How does a protein grip a surface where greasy side chains, charged groups and bare backbone lie side by side? It has to cover the first without leaving the others short of polar partners. That is the problem at this patch of helix, loop and strand on a bacterial polymerase nucleotidyl transferase domain-containing protein, and our binder is a 122-residue nanobody. Every structure and binding effect here is computed; none is measured.

Here is the target: MLDLRPKDLTLLHDLIARHLPPAVAVWAYGSRVNGDAHDGSDLDVVLRGPDLQALPTGVASRFREALTDSNLPIFVDVHDWALLPASFHPRILTRYEVVRPGLAEAVAA

And here is the starting nanobody: ELQLVESGGGLVQAGGSLTVSCAASGRTSSIDIMAWSRQAPGKERELVAGINRGDNTKYADTVKGRFTISRDNAKNTLYLQMNSLKPEDTAMYYCAALLLENVVSYKWSLYWGQGTQVTVSG

Here is the predicted structure of the unmutated complex.
């Protein structure tokens, strides 16, 4: 389970719903998923585009900007899956939460 | 609960235009993404177009430039404007909504309408 207060979860989902295209999956990982978080911990998020290709220019940066401009009281550290070093992928795959599935993945399931 | 009801399907000549609609009722404030899918006889269901709450869209390559997805938030209605229709567009068109059932439990559900038939005669 993702370790955030319910009102912060609601705000996060609203920001995702408004700012991330339907094809983009959102995964959380790190301390807020592993049970190691404290109140000041960052939220680690990775965005996963279609076919795990790099997101179009501006998608991640506009989402980061929306997070920064919001009332969310924690820093959200946003990465593009395709731009992370390949060695980091197994670490995320060990333990993550699906914050929002991508539309194609949701429809196929 | 969330209910999705499609309408506006029918018979149209190749090259023609048609708009299908999807009225959403119930837990509409929890909807993250809405979409149109279609299924032609003997074929698998395919995603046609999707839209998020900020009007960011995604289209299948086969419909880009011809189809437009849109929504009216005041009416909780999703639209698909279909122009330059081809016989290959003949299918049952389904509305879908991706909904977060519970923010605390992180449960996602995909709801489907019953579909509306679009038939394009050549």
């Amino acid at each position: 389970m993702l370790d955030l207060r319910p009102k912060d979860l609601t705000l996060l989902h609203d920001l995702i719903a408004r700012h991330l295209p339907p094809a983009v999956a959102v995964w959380a990982y790190g301390s807020r998923v592993n049970g190691d978080a404290h109140d000041g911990s960052d939220l680690d998020v990775v965005l996963r585009g279609p076919d795990l290709q790099a997101l179009p220019t501006g998608v991640a940066s506009r989402f980061r900007e929306a997070l920064t401009d919001s009332n969310l009281p924690i820093f959200v550290d946003v990465h593009d899956w395709a731009l992370l070093p390949a060695s980091f992928h197994p670490r995320i795959l060990t333990r993550y939460e699906v914050v929002r599935p991508g539309l194609a993945e949701a429809v196929a399931a | 609960e969330l209910q999705l009801v499609e309408s506006g399907g029918g018979l149209v000549q190749a090259g023609g235009s048609l708009t299908v609609s999807c009225a959403a009722s119930g837990r509409t404030s929890s909807i993250d993404i809405m979409a149109w899918s279609r299924q032609a006889p003997g074929k698998e269901r395919e995603l046609v177009a999707g839209i998020n709450r900020g009007d960011n869209t995604k289209y299948a390559d086969t419909v880009k430039g011809r189809f437009t997805i849109s929504r009216d938030n005041a009416k909780n209605t999703l639209y698909l404007q279909m122009n330059s229709l081809k016989p290959e567009d003949t299918a049952m068109y389904y509305c879908a909504a991706l909904l977060l059932e519970n923010v605390v439990s992180y449960k996602w559900s995909l709801y489907w309408g019953q579909g509306t038939q679009v038939t394009v005669s050549g």

Numbering runs sequentially along each chain, with no antibody scheme. Each mutant is made from the best design so far, which we call the parent.

We begin with I51N/R53D/S105G. In the binder's CDR2, I51 grazes target P22, while R53 forms a salt bridge with target D14, shares a backbone hydrogen bond with A17 and lies against A17 and R18. S105, in CDR3, has no steady partner. Predicted binding after these mutations is sharply reduced, and the mutant cannot be placed with confidence. An acid facing target D14 is a plausible cause, though three things change at once.

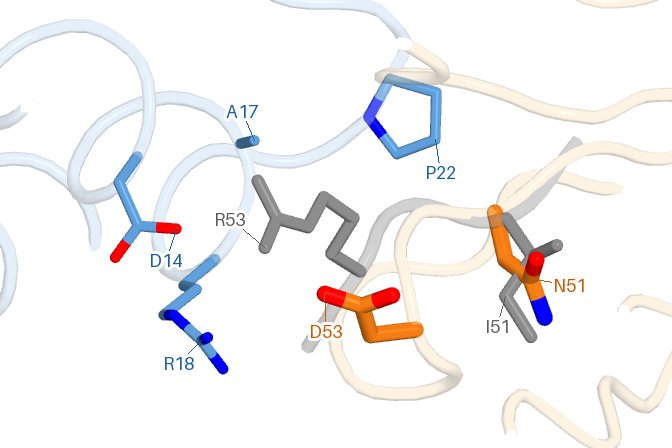
R53D and I51N laid onto the parent's pose near target D14, A17, R18 and P22, with old side chains gray, new ones orange and target residues blue. The close-ups each come from a single predicted structure, whose polar contacts are dashed; the discussion ignores those that don't recur across predictions.

Next is G50D/G54W/L100N. The CDR2 glycines only brush the target, G50 at P22 and L103, G54 at A17 and R18, while L100 in CDR3 rests on target H13. The computed outcome, with the parent as the point of comparison, is a heavy loss. No reliable pose emerges; perhaps the glycine positions have little room for side chains.

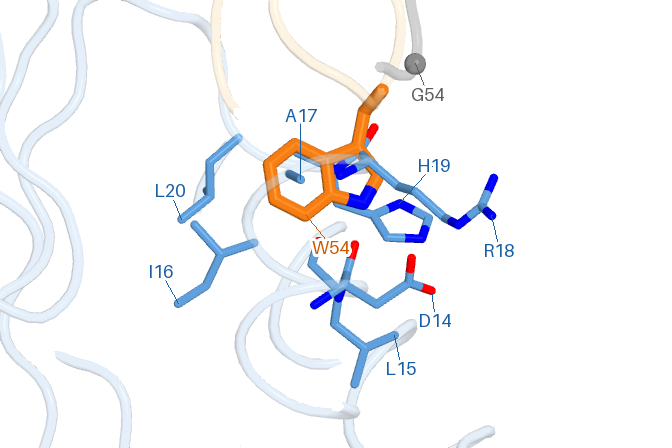
G54W laid onto the parent's pose, beside target residues D14 through L20.

Now take D32M/R53D/N56H. D32, in CDR1, touches target A17 and pairs with target R100; R53 pairs with target D14; N56 leans on target P21. Introduce these mutations and you get a steep decline in predicted binding, with no dependable pose. Both charge pairs lose their binder partner, which may be the reason.

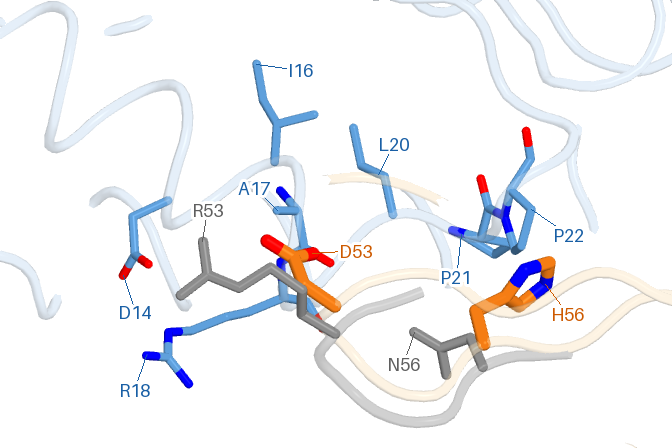
N56H and R53D laid onto the parent's pose, near target D14, R18 and P21.

What about L100N alone, replacing the leucine that rests on target H13? Modelled binding is about unchanged. The asparagine hydrogen-bonds to that histidine, while binder V104 leaves target P6. A polar contact seems a fair substitute here, which points to the glycine mutations in the earlier triple. We keep the parent.

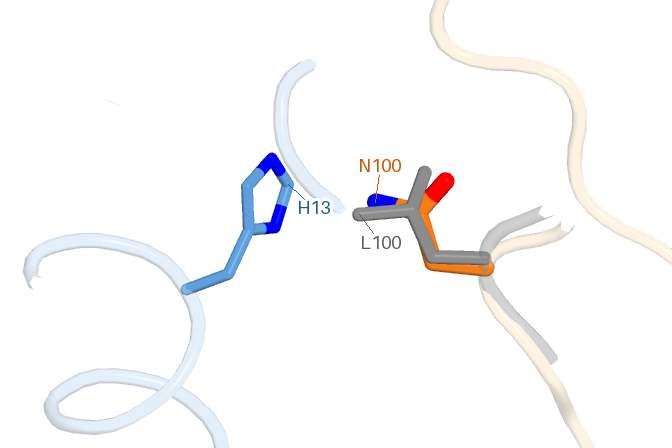
L100N beside target H13.

In N56F/L100N/W108V, the first two positions touch target P21 and H13, respectively. W108, in CDR3, covers target V99, R100 and P101 and hydrogen-bonds to the V99 backbone. The predicted outcome is a large loss, without a trustworthy pose. Since L100N alone is tolerated, removing the ring at 108 is one plausible cause, though it is not isolated.

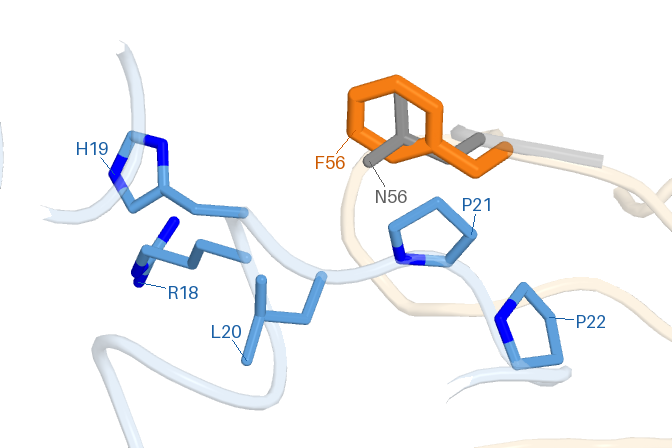
N56F beside target residues R18 through P22.

R53Y changes only the arginine that pairs with target D14 and lies along A17 and R18. Make this swap and you get a decline in expected binding. Tyrosine keeps the packing and the backbone bond but loses the salt bridge, and binder D32 stops packing against target R100. The positive charge apparently helps, despite target R18 nearby.

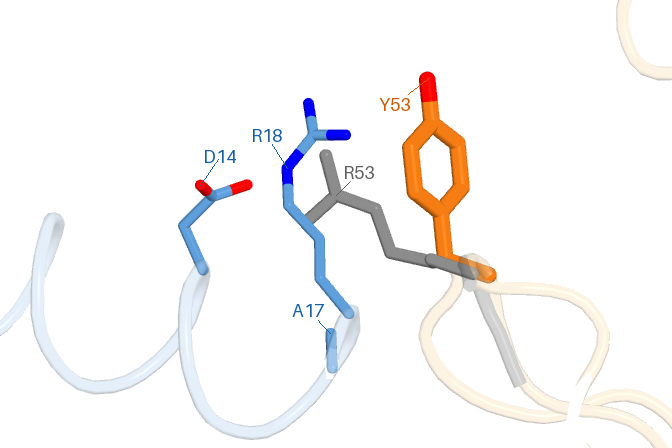
R53Y with target D14, A17 and R18.

S105L enlarges a CDR3 serine that has no lasting contact. Predicted binding afterward is much the same. The leucine just reaches target M1, probably burying too little to matter, and the parent stays.

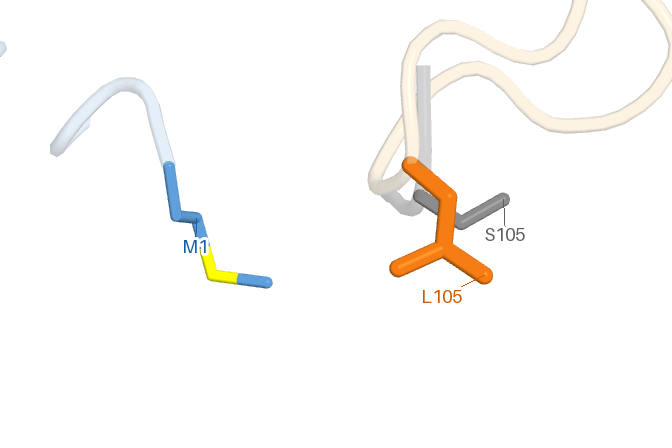
S105L near target M1.

W108Y replaces the tryptophan that spans target V99 to P101 and bonds to the V99 backbone. Against the parent, the computed outcome is a large gain. Tyrosine gives up V99, keeps target R100 and P101, and now both packs against and hydrogen-bonds to target H13. The likely reason is geometry: the ring stays seated while its hydroxyl reaches the helix, tying together separate parts of the site. This mutant becomes the parent.

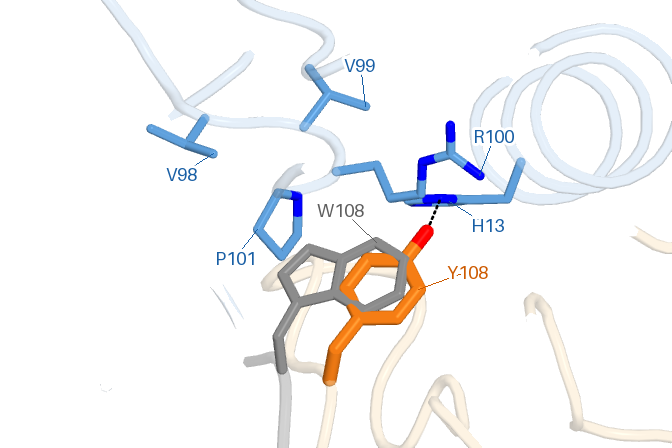
W108Y among target H13, V99, R100 and P101.

On to A35I/N52V/L98A. A35 in CDR1 meets target L103, and L98 in CDR3 meets target A106. N52 in CDR2 sits against target P22 and hydrogen-bonds to the L20 backbone. Put these in and predicted binding falls steeply, leaving no credible pose. Valine's side chain cannot make that bond, and isoleucine may crowd target L103, but we cannot separate the effects.

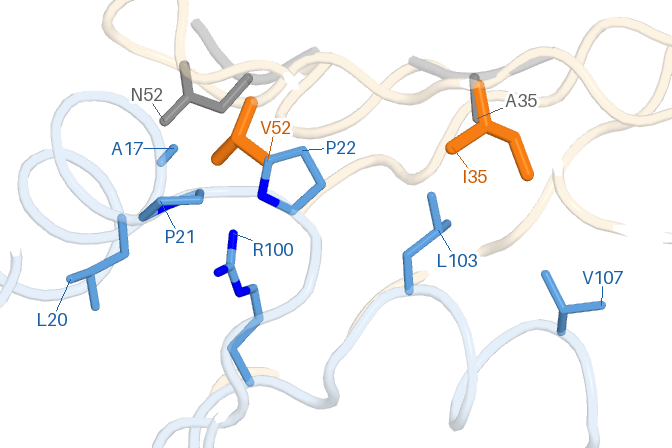
N52V and A35I laid onto the parent's pose, near target L20, P22 and L103.

Consider K58L/L100F/Y106N. K58 in CDR2 touches target A23, and L100 touches target H13. Y106 in CDR3 lies against target L2, E97 and V99, hydrogen-bonding to E97 and the L2 backbone. Modelled binding after this trio is improved. L58 adds target P22, F100 adds target L9, and N106 touches L9 while bonding to target H13 and the V98 backbone. Binder V103 also shifts from target L9 to P6, which binder V104 vacates. Broader nonpolar contact or the rearranged bonds could be responsible, and all three mutations carry forward.

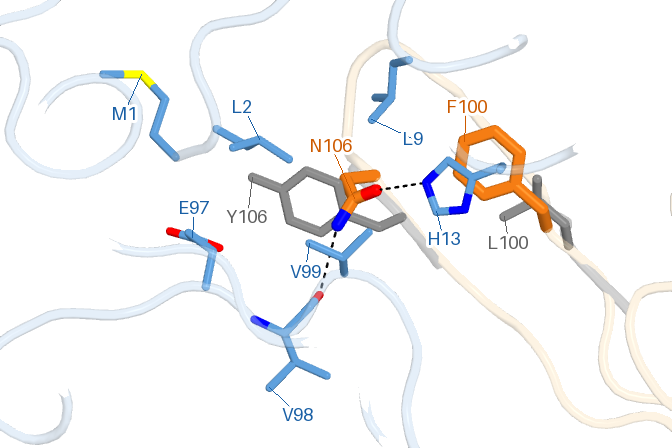
Y106N and L100F among target L2, L9, H13, E97 and V98.

Then comes I33V/N52D/T57I. I33 in CDR1 nestles among target P22, R100 and L103, N52 bonds to the target's L20 backbone, and T57 skims target P22. The predicted outcome relative to the parent is a large loss. V33 no longer reaches target R100, D52 loses the backbone bond, and I57 still only skims. Binder D32 loses its salt bridge, and binder L58 slides from target P22 to L103. One likely factor is that aspartate, unlike asparagine, cannot donate a hydrogen bond to a backbone carbonyl.

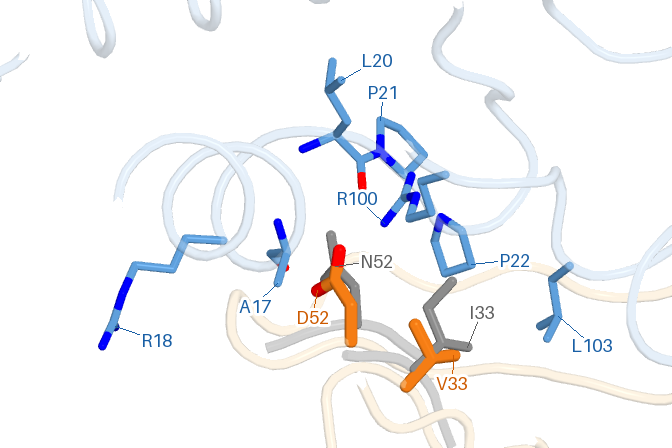
N52D and I33V near target L20, P22, R100 and L103.

R53D/F100Y/L110Y alters the arginine paired with target D14, the phenylalanine on target L9 and H13, and a CDR3 leucine on target V107. Introduce it and you get a severe drop in computed binding, with no convincing pose. Every mutant carrying R53D fares this way, consistent with charge repulsion, although that mutation never appears alone.

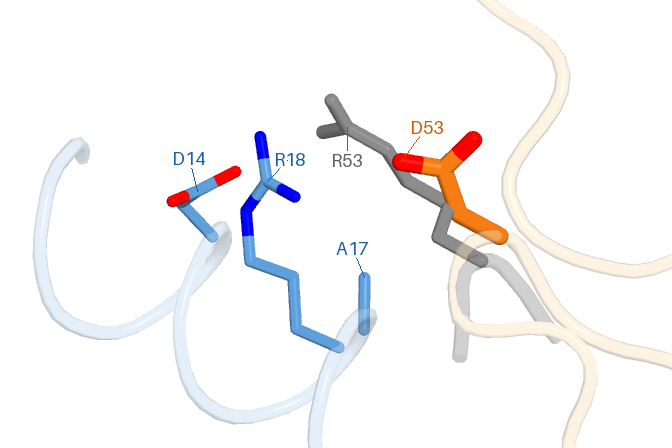
R53D with target D14, A17 and R18.

In D32S/N56F/F100L, the outgoing aspartate touches target A17 and pairs with R100, the asparagine leans on target P21, and the phenylalanine covers target L9 and H13. Expected binding after these mutations is improved. S32 is left with glancing contacts, F56 spreads over target H19 and P21, and the restored L100 keeps target H13. Elsewhere, binder N52 gains target A17, binder V103 trades target P6 for L9 and H13, and binder N106 loses its backbone bond. The new ring may outweigh the lost salt bridge, but nothing tests it alone. This is our new parent.

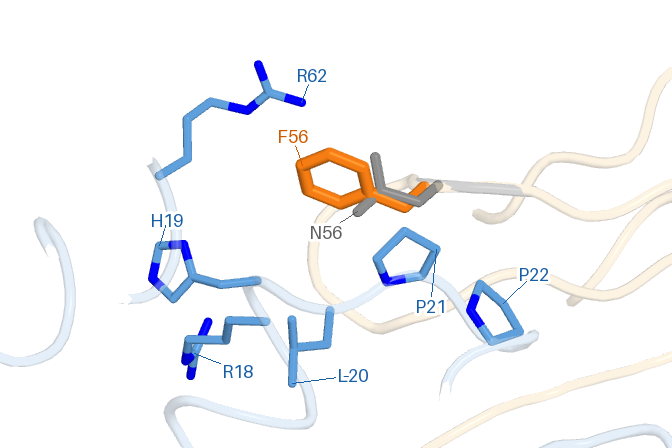
N56F near target H19, P21, P22 and R62.

S105H replaces a serine that now brushes target E97. The modelled outcome against the parent is a wash. Histidine settles on target M1, but contact with a chain end, which is often mobile, may be worth little. Serine stays.

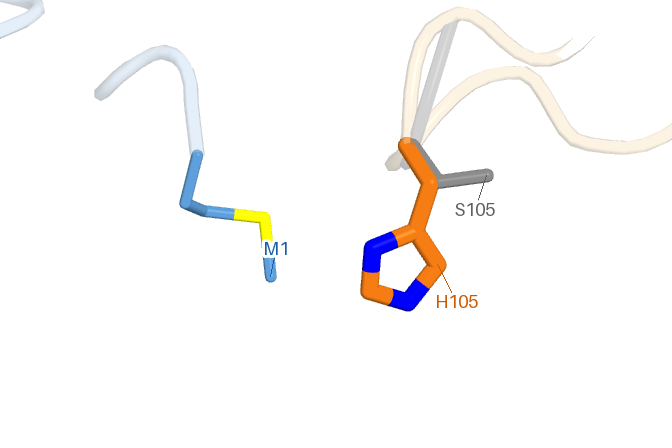
S105H beside target M1.

V103M lengthens a CDR3 valine lying on target L9, T10 and H13. Make the change and you get no real shift in predicted binding. Methionine keeps L9 and T10 but not H13, and binder V104 loses the contact it had regained with target P6. This helix face seems to accept either nonpolar side chain, and we retain valine.

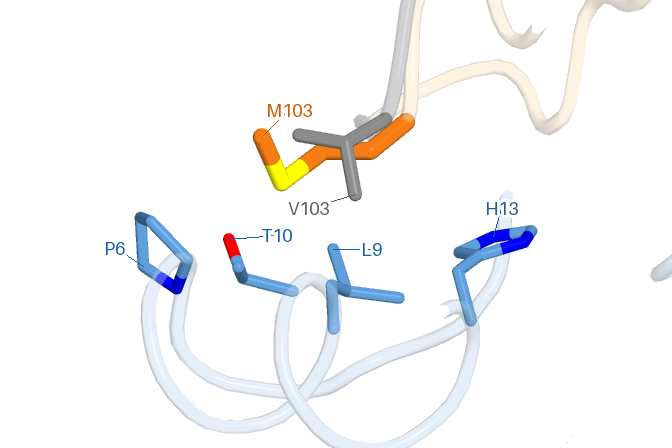
V103M with target P6, L9, T10 and H13.

Now I51V/N52E/L100R. I51 grazes target P22, N52 by now bonds to the target backbone at A17 as well as L20, and L100 rests on target H13. Computed binding afterward is greatly reduced. V51 still grazes, E52 forms a salt bridge with target R100, and the binder's new arginine lies on target L9 and H13 and bonds to T10. But the backbone bonds from position 52 are gone, and binder L58 and V103 lose some packing. The added polar contacts apparently cannot repay those losses.

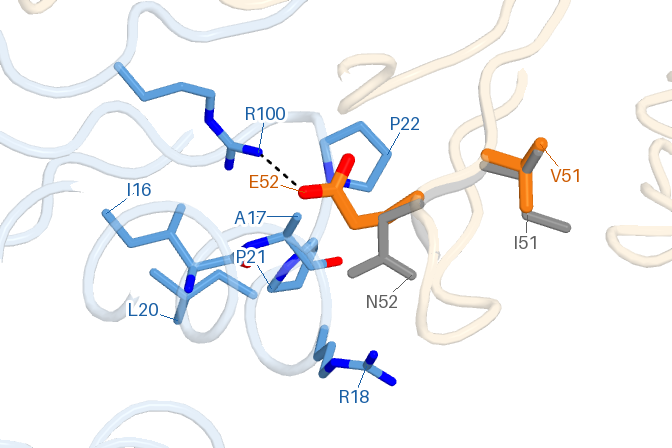
N52E and I51V near target A17, L20, P22 and R100.

With T57M/L98I/N106R, we change a threonine skimming target P22, a leucine on target A106, and an asparagine that now bonds to target H13 and E97 and touches V99. Compared with the parent, the predicted outcome is a major loss. M57 remains peripheral and I98 adds target L103. R106 turns to target L9 and the backbone of L2 and L4, while binder L58 and V103 lose or swap contacts. Giving up the link between target H13 and E97 may contribute.

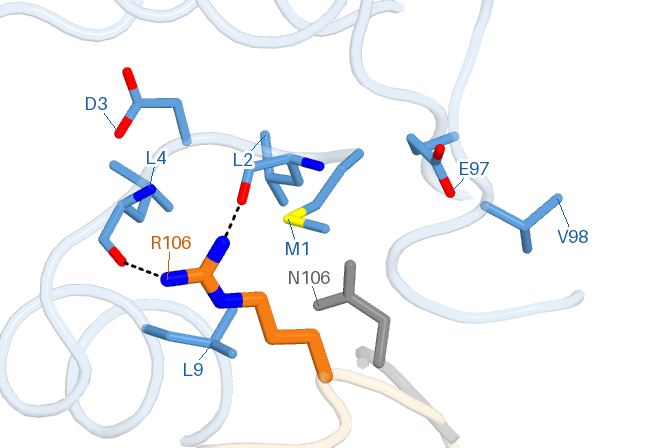
N106R among target L2, L4, L9 and E97.

S32Y puts a ring where serine hardly reaches target A17 and R100. Introduce it and modelled binding declines. Tyrosine lies against target H13 and A17 and hydrogen-bonds to D14, while binder V103 loses target H13. With contacts mostly gained, they do not readily explain the result.

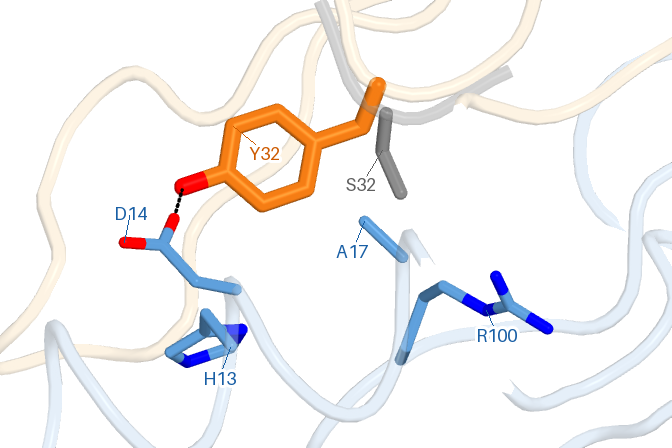
S32Y with target H13, D14, A17 and R100.

N52D/F56D/L58K falls entirely in CDR2, where N52 bonds to the target backbone at A17 and L20, F56 covers target H19 and P21, and L58 covers target P22 and A23. Predicted binding after these mutations is far weaker. The backbone bonds vanish, the new residues keep only target P22, P21 and A23, respectively, and binder L47 leaves target A104. Charged side chains probably suit this proline-rich loop poorly.

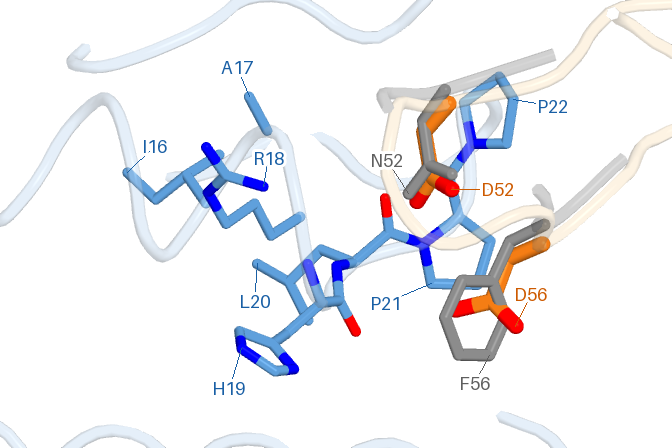
N52D and F56D near target A17, H19, L20, P21 and P22.

The best design overall is therefore D32S/N56F/K58L/Y106N/W108Y, predicted to bind far better than the start, with a confidently modelled interface.

Here is its sequence: ELQLVESGGGLVQAGGSLTVSCAASGRTSSISIMAWSRQAPGKERELVAGINRGDFTLYADTVKGRFTISRDNAKNTLYLQMNSLKPEDTAMYYCAALLLENVVSNKYSLYWGQGTQVTVSG

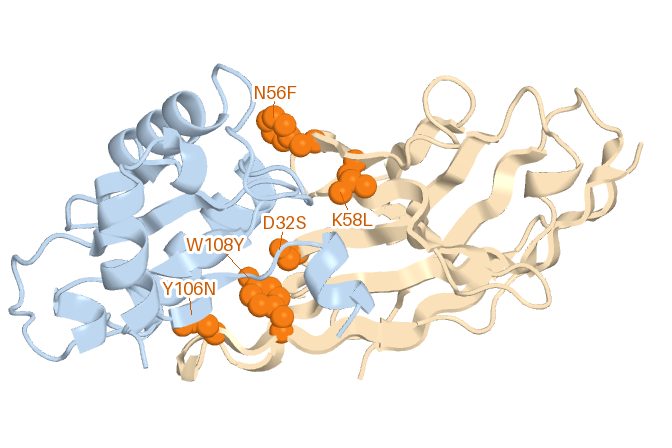
The whole final complex, with the target pale blue, the binder pale orange and side chains that differ from the start as orange spheres.

So what does this target want? In CDR3, the predictions favor tyrosine at binder position 108, linking target H13 to R100 and P101; it is the only gain traced to a single mutation. They also favor a design with asparagine at 106, bonding to target H13 and E97. Binder positions 100, 103 and 105 tolerate the single swaps tried.

In CDR2, they favor asparagine at 52 for the target's backbone, and arginine at 53, although its salt bridge to target D14 is absent from the final model. Phenylalanine at 56 and leucine at 58 cover the target's prolines, with support only from combined mutations. Nonpolar binder residues I33, A35, L47, L98, L110 and W112 complete the interface along the target helix from L103 to V107.

What the predictions disfavor is tyrosine at binder positions 32 or 53 and, judging from combined mutants, acids at 52, 53 or 56, larger residues replacing glycines 50 and 54, arginine at 106 and loss of the ring at 108.